# Side-chain recognition between a minibinder and a DUF4351 protein

The target is a DUF4351 domain-containing protein from Betaproteobacteria.

Target sequence: MLAERLEEWAHAYKAEGKAEGEALALQKLLKKRFGAVPSDVLAKISAASLEQIDAWLDQVLDAESLDDIFGTTAG

Starting minibinder: SIFADQIIAFAEEQVEIANEAKKTADPDDIARLNTFISIFRDLIKTLKDNPNDTLKELYSYQGEALALRDILQSIIARVEAKNAQ

The structures and binding changes described here are predicted by computation, not measured.

## The surface around target L29 and L61

If R32Y is tested in the binder, it should come out level with the template, meaning the best design so far and at present the starting one. R32, on binder helix 2, hydrogen-bonds to the backbone of target L61 but lies near the like charge of target R33. Tyrosine keeps the hydrogen bond and packs against both residues. Removing the apparent repulsion brings no net advantage, and R32 stays.

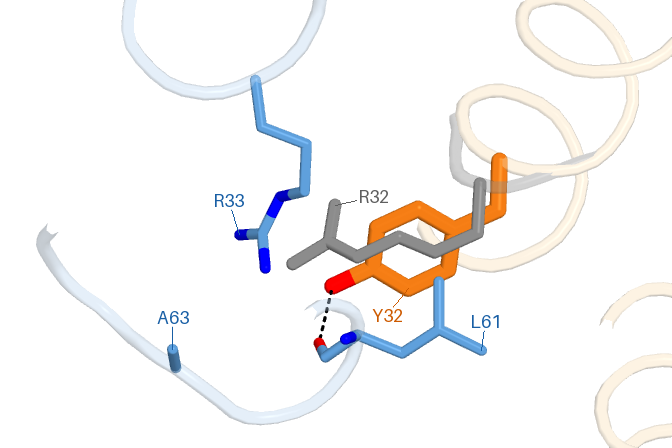
R32Y beside target R33, L61 and A63, with the old side chain gray, the new one orange and target residues blue. Each close-up shows one of several predicted models, with close polar atoms joined by dashes; only those that persist from model to model count as bonds in the text.

Introduce I71L and what you get is a predicted improvement in binding. On binder helix 3, both isomers rest against target L57 and L61, while elsewhere binder K56 stops packing against target E16. Leucine branches farther from the backbone and generally suits a helix better, so shape or helix stability may account for the gain. L71 enters the template.

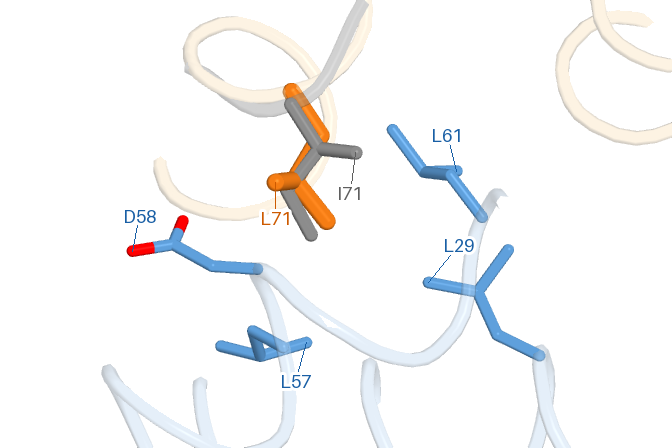
I71L among target L29, L57, D58 and L61.

Binding is next modelled for I39V, and the result is a gain over the template. Isoleucine on binder helix 2 contacts target K28, L29 and K32. Valine, shorter by a carbon, keeps the lysines and lets go of L29. The contacts do not explain the benefit, though a compact nonpolar group may sit more easily against the lysine stems. V39 is carried forward.

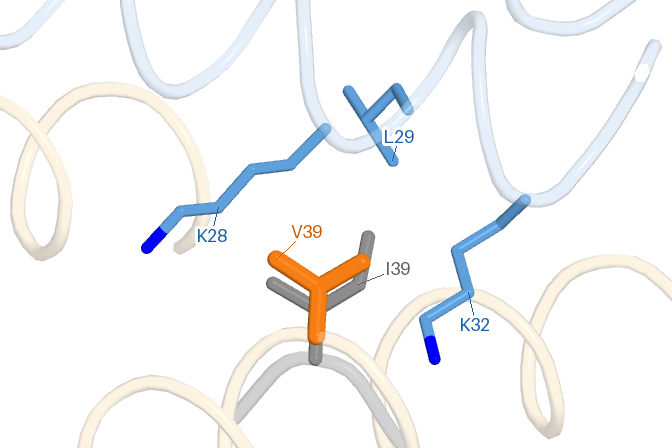
I39V with target K28, L29 and K32.

## The contact face of binder helix 3

Variant E64H is predicted to be strongly affinity-lowering. Binder E64 lies across target G21, L24, A25 and K28 and forms a salt bridge with the lysine. Histidine still covers the glycine, leucine and alanine but loses K28 altogether. A mostly neutral ring seems a poor replacement for a flexible acid here, and the template keeps E64.

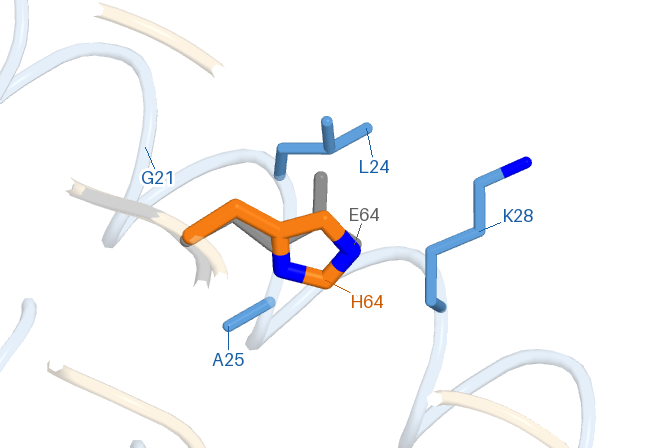
E64H over target G21, L24, A25 and K28.

With L71T, affinity for the target is expected to decrease. Binder L71 spans target L57 and L61, whereas threonine reaches only L61. The smaller side chain probably covers this hydrophobic patch less well, and it brings a hydroxyl to a surface with little to offer it. L71 is retained.

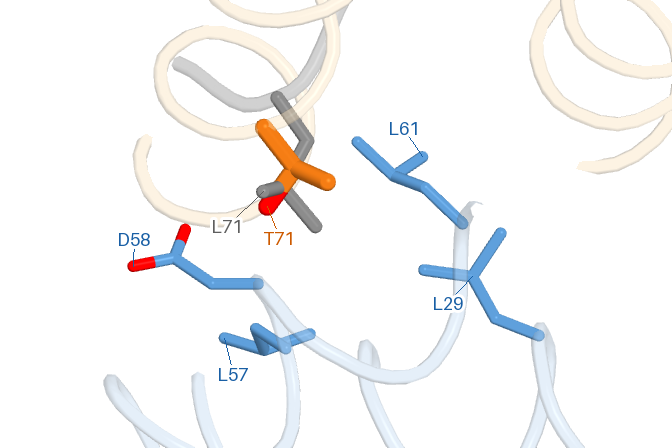
L71T facing target L29, L57, D58 and L61.

Against the template, R78A is predicted to leave binding about unchanged. Binder R78 forms a salt bridge with target D62, while alanine has no lasting target contact. Binder R32 also ceases to lie close to target R33, and binder L71 loses its packing against target L61. The salt bridge appears dispensable, perhaps because water competes for both charges, but without a gain R78 remains.

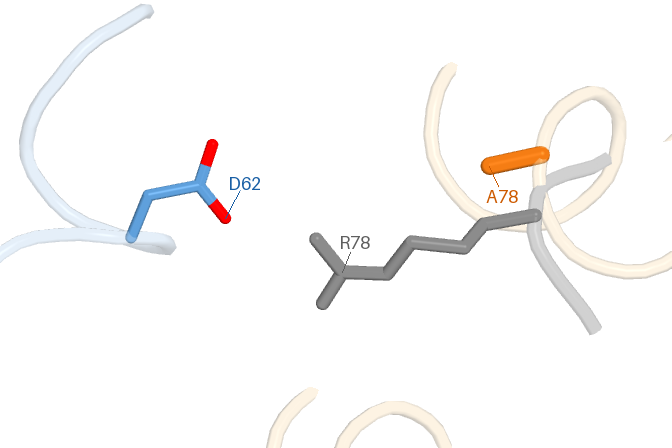
R78A opposite target D62.

If E64W is tested, it should come out behind the template. Tryptophan lies against target G21, A25 and K28, but gives up the glutamate's salt bridge and its contact with target L24. An aromatic surface along the lysine apparently cannot make up for those losses, and the substitution is dropped.

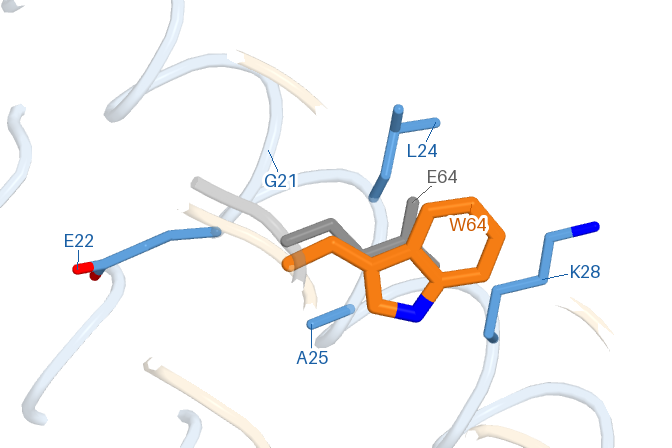
E64W with target G21, E22, L24, A25 and K28.

## The target helix from E16 to K28

Introduce S60V and the modelled binding improves. Serine on binder helix 3 only grazes target G17, E20, G21 and L24, whereas valine settles against E20. Its methyl groups plausibly meet the hydrocarbon stem of the glutamate, since even a charged residue offers some nonpolar surface. V60 joins the template.

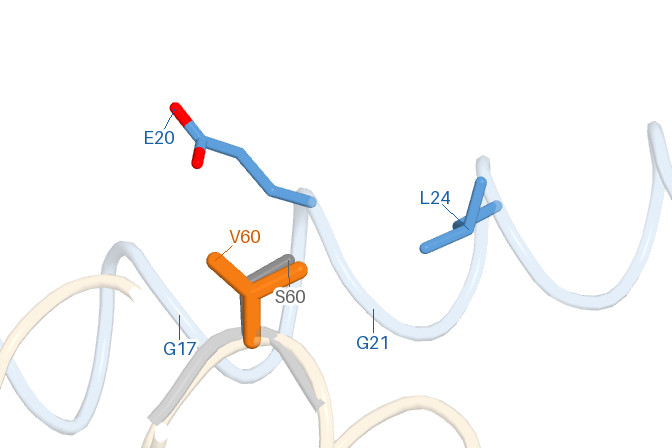
S60V near target G17, E20, G21 and L24.

For V60K, the computed result is parity with the template. Lysine preserves the valine's contact with target E20 and extends to target L24. Despite the opposite charges, no salt bridge with E20 appears, and the longer reach yields no clear benefit. The binder keeps V60.

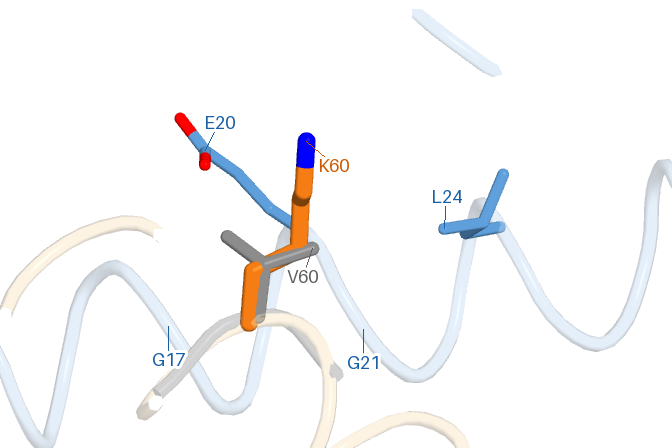
V60K alongside target G17, E20, G21 and L24.

Variant V60T is predicted to be affinity-preserving. Threonine has nearly the shape of valine and likewise rests on target E20, adding a hydrogen bond to it. Elsewhere, binder R32 gains a salt bridge with target D62, leaves the vicinity of target R33 and stops packing against target L61. The new polar bonds may only repay the cost of shedding water. The template stands.

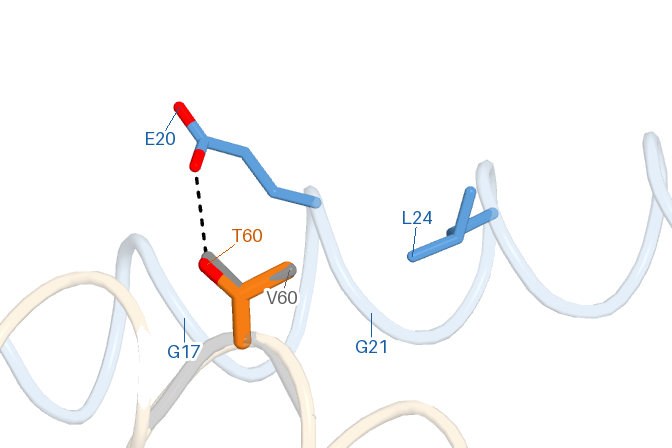
V60T with target G17, E20, G21 and L24.

In the event of E64D, predicted affinity falls steeply. Aspartate retains the salt bridge with target K28 and the contacts with target G21, L24 and A25, but no longer packs along the lysine. Binder R32 meanwhile trades packing against target L61 for a salt bridge with target D62. Charge alone therefore seems insufficient at binder position 64, where the extra methylene may allow ion pairing and packing together. E64 stays.

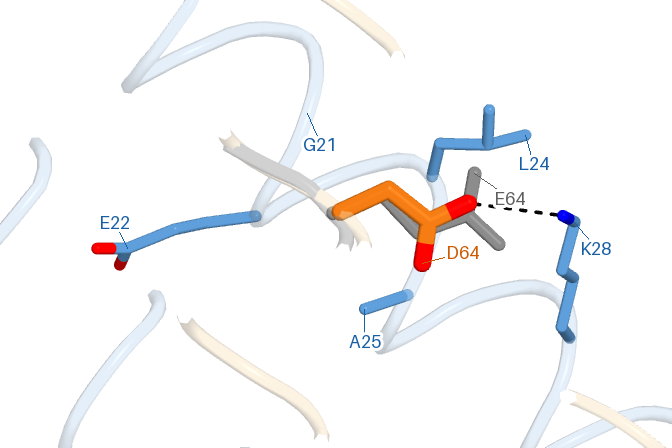
E64D against target G21, E22, L24, A25 and K28.

Relative to the template, V60Y is predicted to make a poorer binder. Where valine touches target E20, tyrosine spreads over target E16, G17 and E20 and hydrogen-bonds to E16. These added contacts do not account for the loss, although the ring may be too bulky where the helices approach each other. Valine is kept.

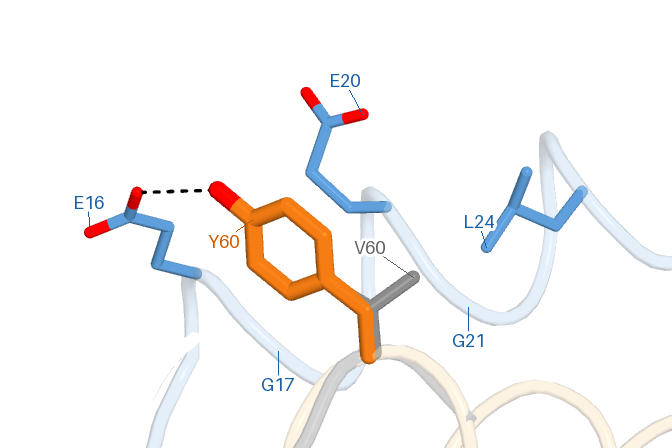
V60Y with target E16, G17, E20, G21 and L24, the old binder superimposed on the new pose.

If E64R is tested, it should finish far behind the template. Arginine covers target G21, L24, A25 and K28 just as glutamate does, but replaces the salt bridge with a positive charge close to K28. With the packing partners unchanged, charge reversal is the likely cause, and the substitution is set aside.

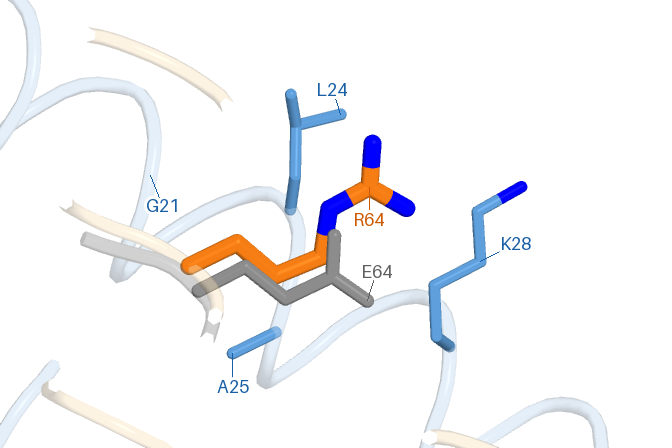
E64R across target G21, L24, A25 and K28.

## Binder helices 2 and 3 across the site

Introduce S74L and there is no real shift in predicted binding. Serine on binder helix 3 makes only glancing contact with target L61, while leucine packs against it. Binder R32 also gains a salt bridge with target D62. Other binder side chains already surround target L61, so further coverage may be worth little. S74 remains.

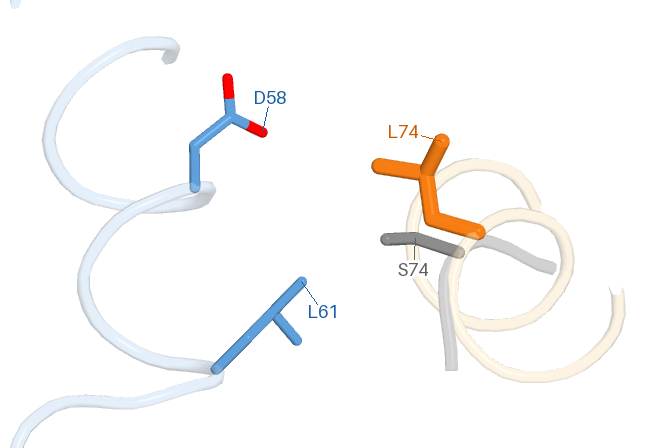
S74L beside target D58 and L61.

When binding is modelled for V39Q, the result is a loss relative to the template. Glutamine keeps the valine's contacts with target K28 and K32, adds L29, and hydrogen-bonds to the backbone of target A25 and L29. Salt bridges also appear from binder R32 to target D62 and from binder K56 to target E20. Enclosing a longer, polar side chain may cost more than these bonds return. V39 is retained.

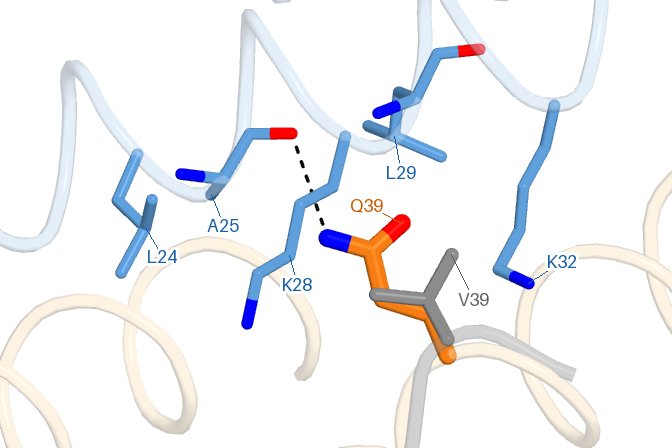
V39Q among target L24, A25, K28, L29 and K32.

Variant G63N is expected to preserve affinity. Glycine on binder helix 3 scarcely meets target G17, K18, G21 and E22. Asparagine lies against target G17 and K18 and hydrogen-bonds to the G17 backbone. There appears to be room for this side chain but little reward for it, and the template keeps G63.

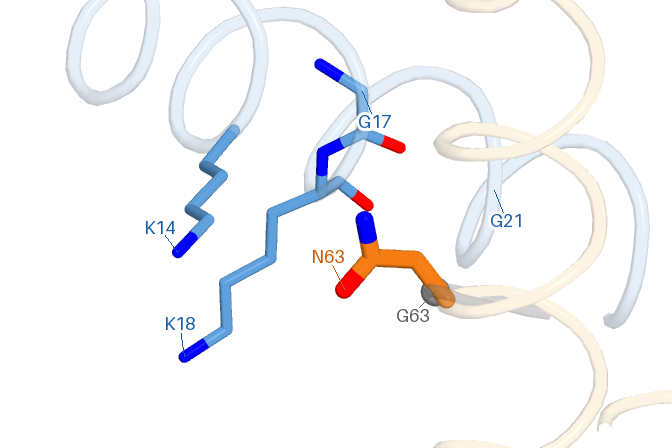
G63N near target K14, G17, K18 and G21.

With F36L, affinity for the target is expected to increase. Phenylalanine on binder helix 2 contacts target L29 and L61. Leucine keeps only L61, but its neighbours adjust: binder V39 now reaches target L29, and binder T35 moves from target K32 to L61. Binder R32 exchanges its proximity to target R33 for a salt bridge with target D62. The smaller side chain may let this stretch of helix seat more comfortably. L36 enters the template.

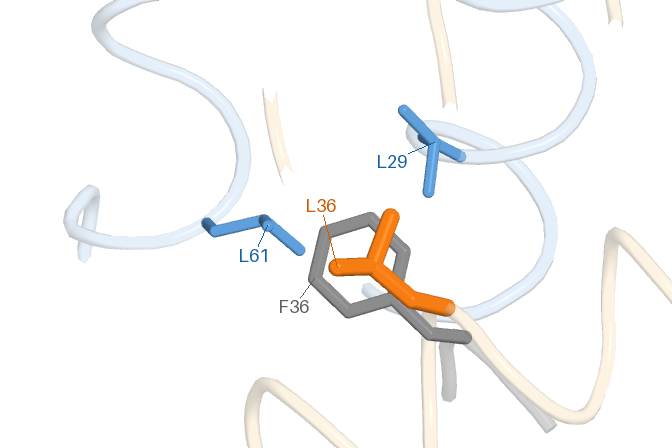
F36L with target L29 and L61.

## The target helix near Y13 and E20

Against the template, V60N is predicted to leave binding much as it is. Asparagine rests on target E20, as valine does. Together with the lysine and threonine rounds, this suggests that contact with E20 matters more than polarity, provided the side chain is not a bulky ring like tyrosine. The binder retains V60.

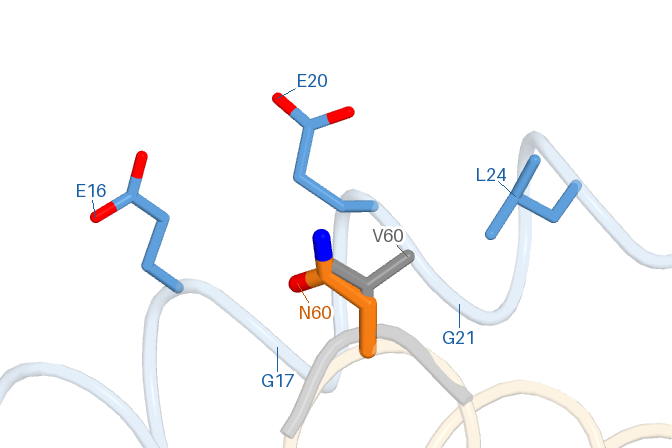
V60N facing target E16, G17, E20, G21 and L24.

If L55I is tested, it should come out even with the template. Both side chains, on binder helix 3, lean against target Y13. The aromatic surface seems indifferent to the branching that matters at binder position 71, and L55 stays.

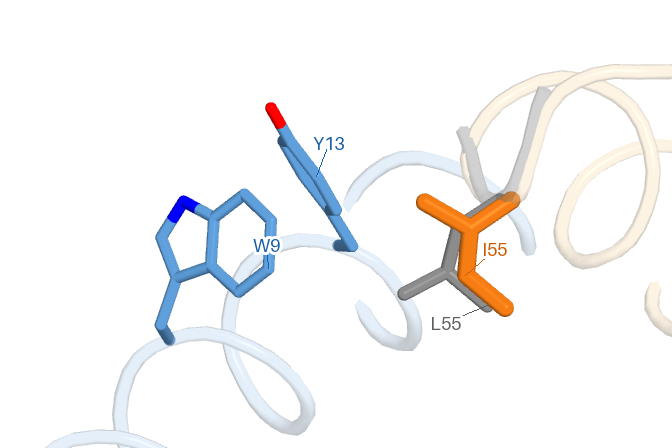
L55I beside target W9 and Y13.

## The interface as a whole

The best design is F36L+I39V+S60V+I71L, which is predicted to bind far better than the start and has a confidently modelled interface.

Final sequence: SIFADQIIAFAEEQVEIANEAKKTADPDDIARLNTLISVFRDLIKTLKDNPNDTLKELYVYQGEALALRDLLQSIIARVEAKNAQ

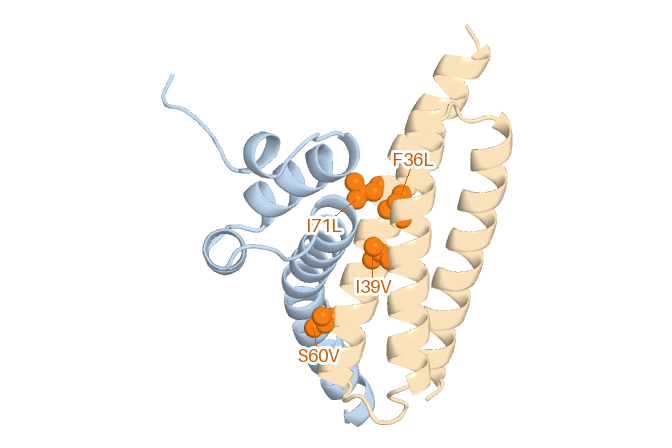
The final complex, with the target pale blue, the binder pale orange and the side chains of F36L+I39V+S60V+I71L as orange spheres.

The predictions favor a binder that covers target L29, L57 and L61 with aliphatic side chains of fitting size: leucine at binder positions 36 and 71 and valine at 39. Binder T35, L68 and I75 also line this patch, though they are never varied. Likewise untested are binder S38 and D42, which make polar bonds to target K32, and binder Y59, which lies against target Y13 and K14.

At binder position 64, the predictions strongly favor glutamate, which has both the charge to pair with target K28 and the length to pack along it. Binder position 60 calls for a side chain that reaches target E20, with valine, threonine, asparagine and lysine serving about equally. Binder positions 32, 55, 63, 74 and 78 each tolerate the substitution tried.

The choices to avoid in the binder are a shorter acid, a ring or a positive charge at 64, tyrosine or serine at 60, glutamine at 39 and threonine at 71. Extra contacts and hydrogen bonds are an unreliable guide on this surface, where the predictions favor matching size, shape and charge.